Designing a minibinder for a Mop domain-containing protein

The target is a Mop domain-containing protein, and the chain used here may be just one domain of it.

Its binding site consists mostly of beta strands, which offer backbone hydrogen bonds and hydrophobic side chains, bordered by loops and a short helix carrying charged residues.

Target sequence: MKISARNMIKGKVTGVDVGAVMANVKIKIESPDVITAIITKESVKDLDIKDGDEVIALIKSTEVMVAKE

Starting binder, 92 residues: SPVLAALKIDVRGKSQKELEAEVNSLVEKYPFVREDFEDAAKKNGVSVDEVIKEAAKKMVKAAKEAGPNDHVVLAHPAGKDPKKAEKMLEPD

This is the structural model for those sequences.
């Protein structure tokens, strides 16, 4: 059985701000919104995350909220 | 494409210390967070508490930079397998 696509968000990395231990990875998604992923420096190195890379954010479904204008 | 297993964090209106407490709760609750922070602590020659403080610092910065519809998550790579990511997001 496949995982629901509703909690998988494809986006492009638009910035990587590496600190001493942690990094902020900015991910532009199809809406004007940005996901900032806080991740270890080692994970950035292991995946070789760079600006322009395509990544998928899988957010725990209980943390995804639906809102209406 | 690489998959990141992500836990959403509500960072708005919270102090550094409040975010440290929330991060510590996630370290206690999720094996992948605990293992990741312990590995980062070892590899960087710091304590797990220092990793928690650094994560909270990054959350404060993210909160300052975030627009009203932006999201902040604590994340870890899950390879290219969404099922691995989903399993990682199960608490203890």
């Amino acid at each position: 059985m496949k995982i629901s696509a509703r909690n998988m968000i494809k986006g492009k990395v638009t910035g990587v701000d590496v600190g001493a231990v942690m990094a902020n990875v900015k991910i532009k998604i199809e809406s004007p919104d940005v996901i900032t992923a806080i991740i270890t420096k080692e994970s950035v190195k292991d995946l070789d995350i760079k600006d322009g890379d395509e990544v998928i954010a899988l957010i725990k479904s209980t943390e995804v909220m639906v809102a209406k204008e | 494409s690489p998959v990141l297993a992500a836990l959403k964090i509500d960072v708005r209106g919270k102090s550094q210390k409040e975010l440290e407490a929330e991060v510590n709760s996630l370290v206690e609750k999720y094996p992948f967070v605990r293992e990741d922070f312990e590995d980062a602590a070892k590899k960087n020659g710091v304590s797990v508490d220092e990793v928690i403080k650094e994560a909270a610092k990054k959350m404060v910065k993210a909160a300052k930079e975030a627009g009203p519809n932006d999201h902040v998550v604590l994340a870890h790579p899950a390879g290219k397998d969404p099922k691995k990511a989903e399993k990682m997001l199960e608490p203890d």

All structures and binding outcomes here come from computation, not measurement. Each candidate is compared with the parent sequence, the best design so far, and its substitutions are carried forward only if it is predicted to bind better.

What happens when L4I, K8Q and V48I are combined? In the binder's first strand, L4 pairs its backbone with target I56 and L58, and K8 rests against target E63. V48, in the third helix, has no steady target contact. The candidate is predicted to bind worse. No reliable bound arrangement emerges, and no single substitution can be blamed.

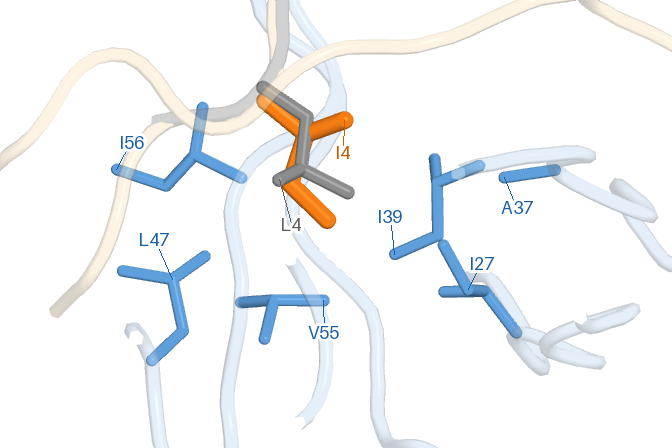
Binder L4I, with the old side chain gray and the new one orange, is shown with target residues in blue, including I39, V55 and I56. Each close-up shows one of several predicted models, with close polar atoms joined by dashes; the discussion ignores those that don't recur across predictions.

Can L89V shorten the leucine in the binder's fourth helix that lies against target K60? Predicted affinity decreases. The binder's placement becomes uncertain, but valine's shorter reach and weaker preference for helices are plausible causes.

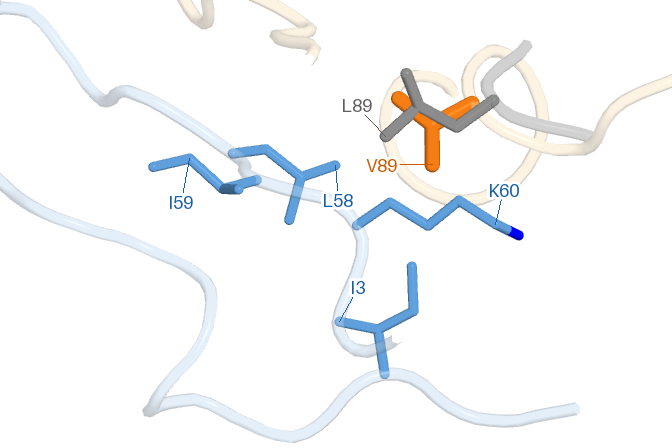
Binder L89V is shown with target I3, L58, I59 and K60.

How do Y30D, A40K and A85K fare together? Binder loop residue Y30 hydrogen-bonds to target K60. Of the two helical alanines, A40 grazes target V21, T40 and E42, and A85 meets target L58. The combination is predicted to be strongly deleterious, with no dependable model of the complex. Losing the tyrosine or crowding the interface with lysines could each contribute.

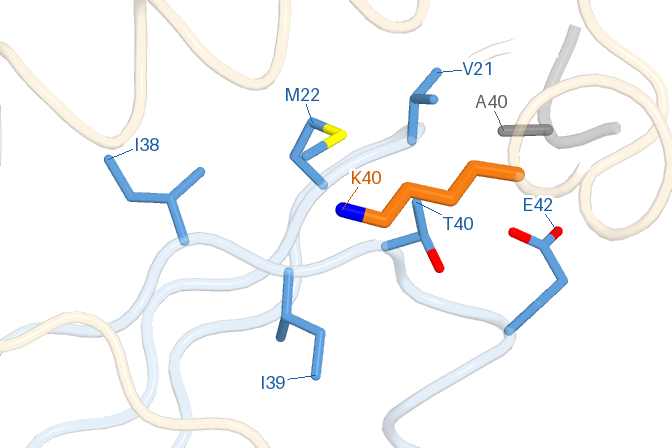
Binder A40K, laid onto the parent's pose, appears with target V21, T40 and E42.

What does K8I do on its own, replacing the binder lysine beside target E63? It is predicted to bind worse, and its contacts cannot be assigned. A long, positive side chain may suit this acidic neighbor, which would also fit the candidate containing K8Q.

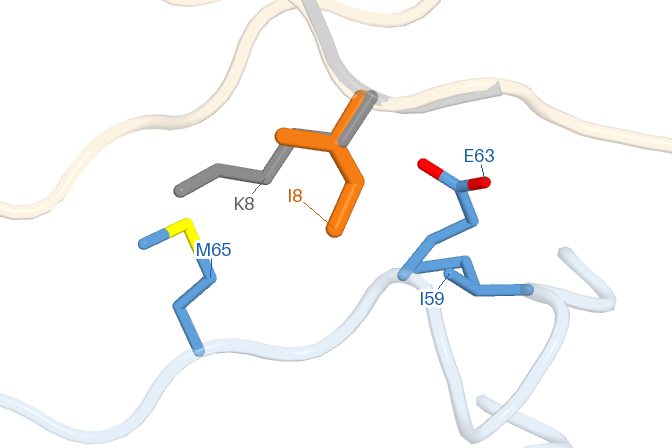
Binder K8I is shown with target I59, E63 and M65.

What about V3M, where the binder's first strand lies over target I56 and L58? The substitution is predicted to be neutral, so valine stays. Methionine touches the same residues, suggesting that either hydrophobic side chain serves.

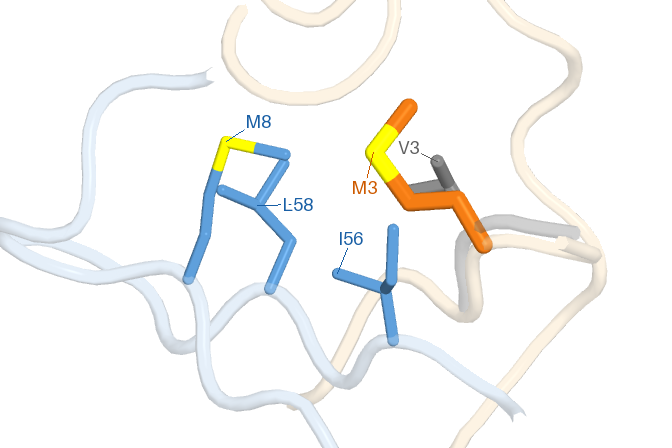
Binder V3M appears with target M8, I56 and L58.

How does the same strand respond to A6M? Binder A6 forms backbone hydrogen bonds with target L58 and K60 and sits against I59. Predicted affinity decreases, and the binding geometry is unresolved. Methionine may be too large to let the strands pair closely.

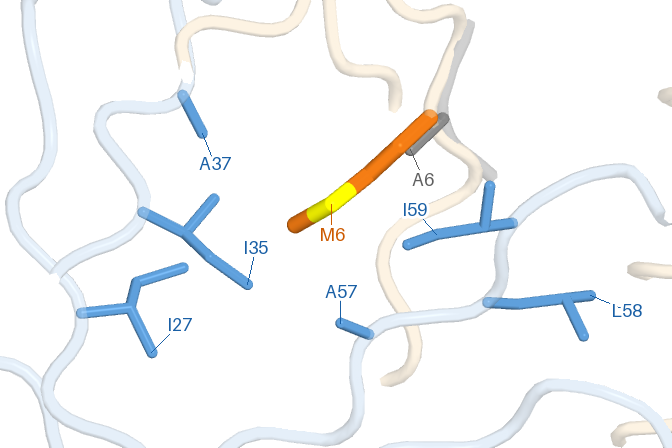
Binder A6M appears with target I35, A37, A57 and I59.

What follows from H71R in the binder's second strand? The histidine pairs through its backbone with target V34 and T36 and contacts I35. This candidate is predicted to bind better and becomes the parent sequence. Arginine keeps the pairing but loses the I35 contact, while binder N44 and E54 gain contacts with target V21 and A20, respectively. Positive charge may suit the region near target D33, although no salt bridge is modelled.

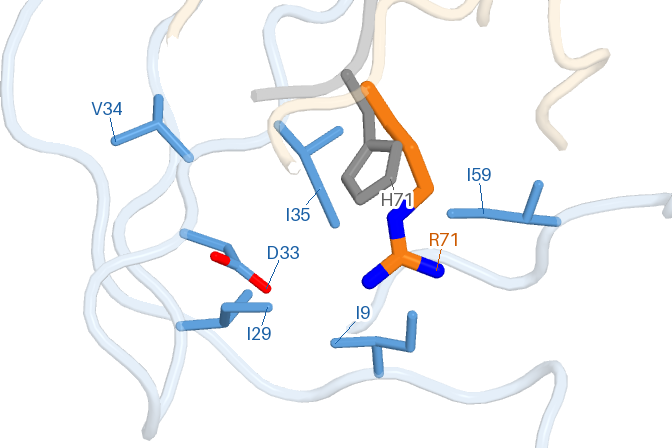
Binder H71R is shown with target D33, V34 and I35.

Does H76G matter, given that this second-strand histidine only brushes target I39 and S43? Predicted affinity increases, and the substitution is kept. Glycine has only marginal contact with target I39, but binder K8 gains a backbone hydrogen bond with target T62. Removing the ring may let the strands settle better, despite some lost packing nearby.

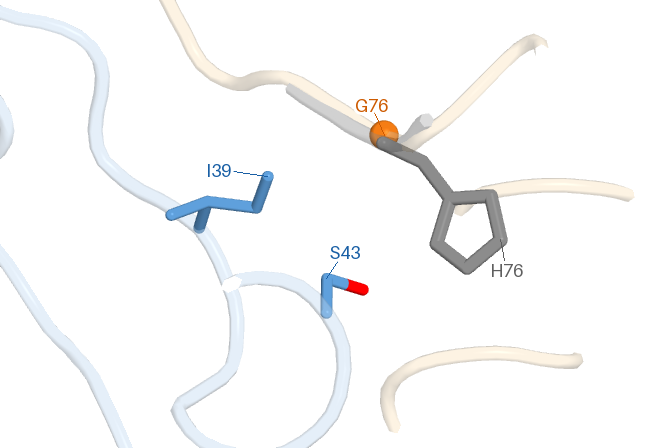
Binder H76G is shown with target I39 and S43.

What is the joint effect of K8S, A75V and E90Y? Binder K8 now pairs with the target backbone at K60 and T62, second-strand A75 pairs with target I38, and loop residue E90 skims target M1. The candidate is predicted to bind much worse and cannot be placed reliably. Losing K8 fits the earlier results, but added bulk at either other position could also matter.

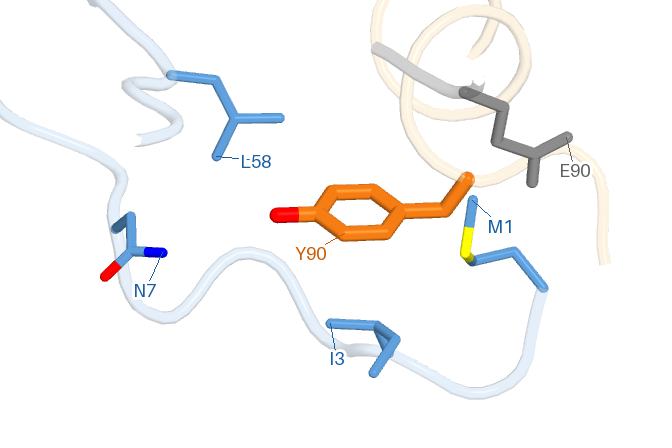
Binder E90Y, laid onto the parent's pose, appears with target M1, I3, N7 and L58.

How do E54S, V73I and L74F compare with the parent sequence? Binder E54, in the third helix, hydrogen-bonds to the backbone of target A20, V21 and M22. In the second strand, V73 contacts target I35, A37 and I59, and L74 meets target I38. Predicted affinity decreases sharply. Serine loses those hydrogen bonds, I73 loses target I59, and F74 still meets target I38. Binder K8 also loses its backbone pairing, suggesting that the substitutions together disturb the wider fit.

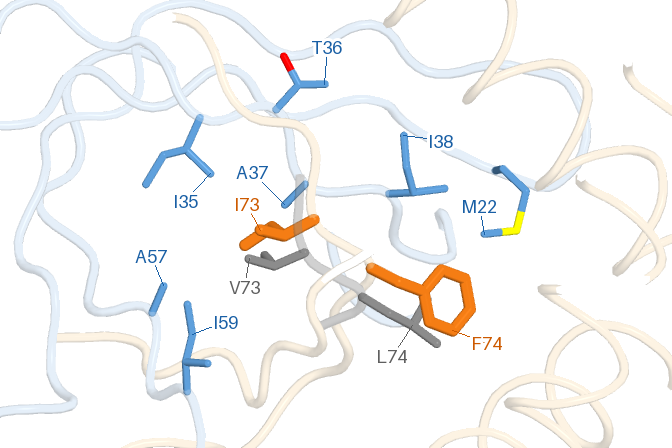
Binder V73I and L74F appear with target I35, A37, I38 and I59.

What does E86A change where the binder's fourth helix meets target M1 and I3? It is predicted to be beneficial and is carried forward. Alanine keeps both contacts, binder L89 now reaches target M1, and binder E90 hydrogen-bonds to that residue's backbone. A small nonpolar side chain probably suits this hydrophobic patch better than a carboxylate.

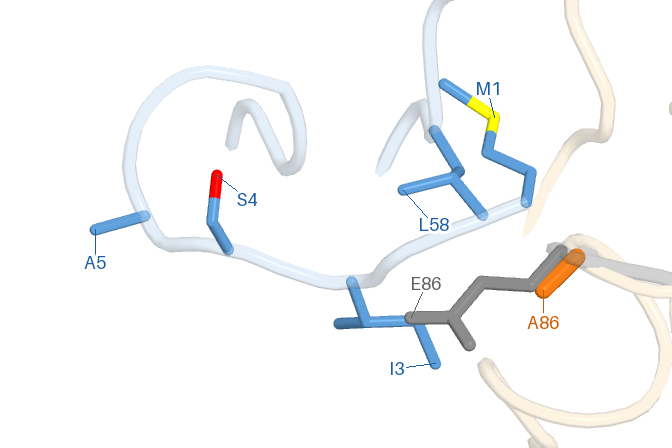
Binder E86A is shown with target M1, I3 and L58.

What comes of E22V, K58E and N69R? Binder E22, in the first helix, has no steady target contact, and loop residue N69 grazes target D33. K58, in the third helix, forms a salt bridge with target D17 and contacts M22, N24 and I38. Predicted affinity increases, so all three enter the parent sequence. E58 retains only the I38 contact, and V22 and R69 add nothing new. The contacts do not explain the gain, and no one substitution can be credited.

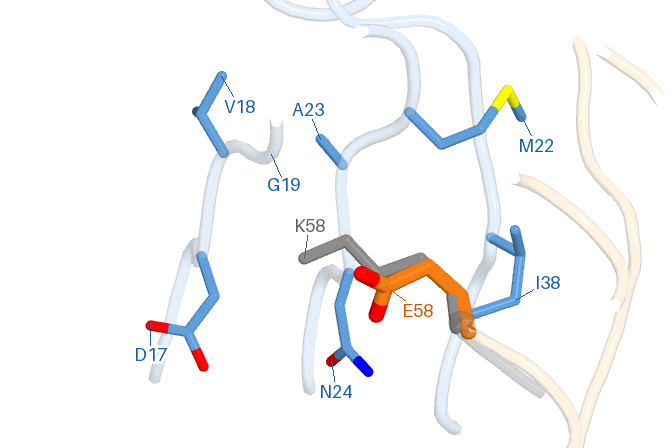
Binder K58E appears with target D17, M22, N24 and I38.

How does a candidate with L26T, N44R and V46K fare? Binder L26, in the first helix, lightly touches target T62. N44, in the second helix, hydrogen-bonds to target K41 and E42, and loop residue V46 has no steady target partner. The set is predicted to be strongly deleterious, leaving no trustworthy pose. Lost asparagine hydrogen bonds or added positive charge near target K41 may be responsible.

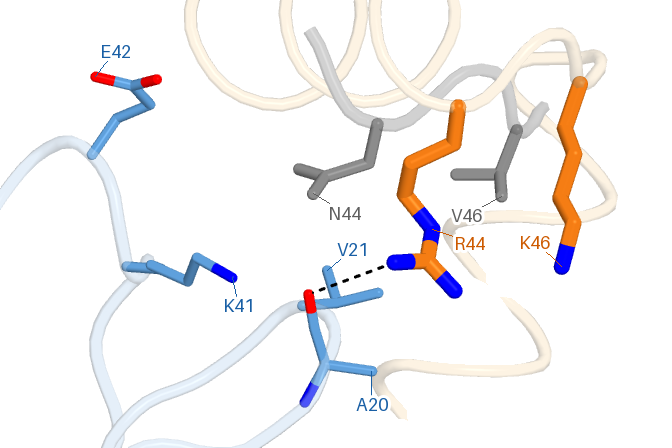
Binder N44R and V46K appear with target A20, V21, K41 and E42.

Does K43R alter anything where the binder's second helix leans on target E42? Predicted affinity is essentially unchanged, and lysine stays. Arginine makes the same contact, so the two positive side chains appear interchangeable.

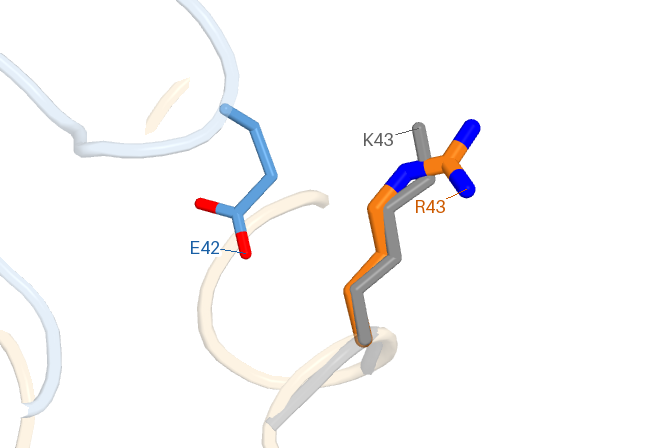
Binder K43R is shown with target E42.

What about D70G? This binder loop aspartate contacts target V34 and hydrogen-bonds to its backbone, while lying near the likewise negative target D33. The substitution is predicted to be neutral and is not kept. Glycine hardly reaches V34, so relief from repulsion may offset the lost contacts.

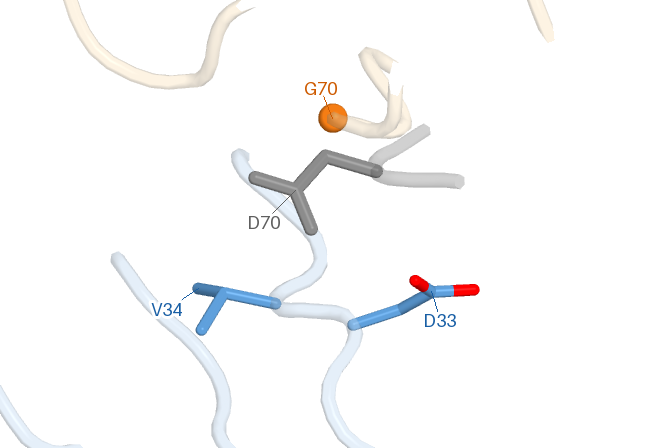
Binder D70G appears with target D33 and V34.

What happens when R71E reverses the charge of the binder residue paired with target V34 and T36? The candidate is predicted to bind worse. The backbone hydrogen bonds persist, pointing to the side chain. A preference for positive charge near target D33 would fit arginine outperforming both histidine and glutamate.

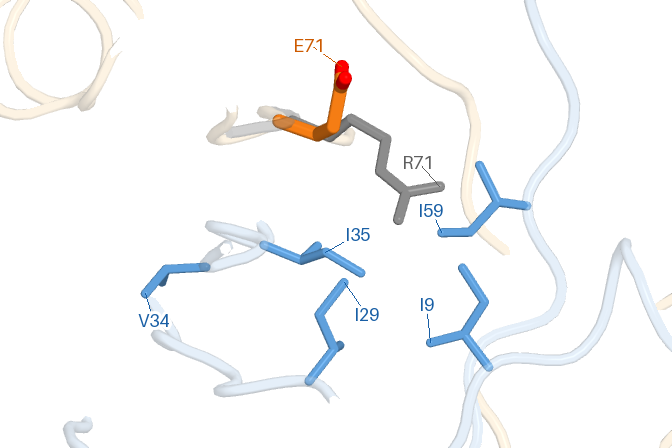
Binder R71E is shown with target I29, V34 and I35.

What does N44D do to the binder asparagine that hydrogen-bonds to target K41 and E42? Predicted affinity decreases greatly. Aspartate forms a salt bridge with K41 but puts negative charge beside E42, and binder Y30 and E90 lose their hydrogen bonds to the target. A neutral amide probably suits these oppositely charged neighbors better than either charge, consistent with the candidate containing N44R.

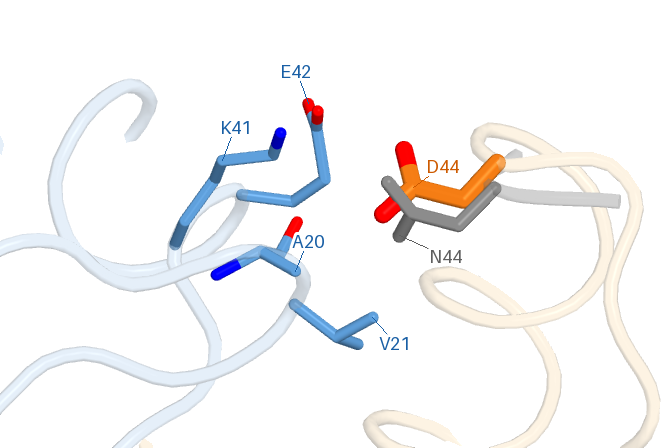
Binder N44D appears with target A20, V21, K41 and E42.

The best design carries E22V, K58E, N69R, H71R, H76G and E86A. It is predicted to bind far better than the starting binder, and its interface is modelled with confidence.

Final sequence: SPVLAALKIDVRGKSQKELEAVVNSLVEKYPFVREDFEDAAKKNGVSVDEVIKEAAKEMVKAAKEAGPRDRVVLAGPAGKDPKKAAKMLEPD

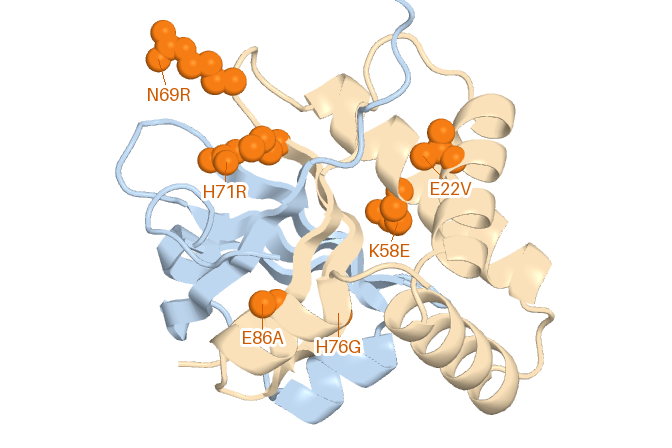
The final complex shows the target in pale blue and the binder in pale orange, with side chains that differ from the start as orange spheres.

The predictions favor a binder that pairs with two target strands. Binder P2, L4, A6 and K8 follow the target backbone from I56 to T62, while binder R71, V73 and A75 follow target V34 to I38. On the binder, they favor small residues at 6, 76 and 86, lysine at 8, arginine at 71, leucine at 89, and a neutral asparagine at 44 facing target K41 and E42. Position 3 accepts valine or methionine, 43 lysine or arginine, and 70 aspartate or glycine.

The predictions argue against bulk at binder position 6, isoleucine at 8, valine at 89, and negative charge at 44 or 71. Binder Y30, A40, E54, V73, L74, A75 and A85 also seem worth preserving, though they are tested only in combinations.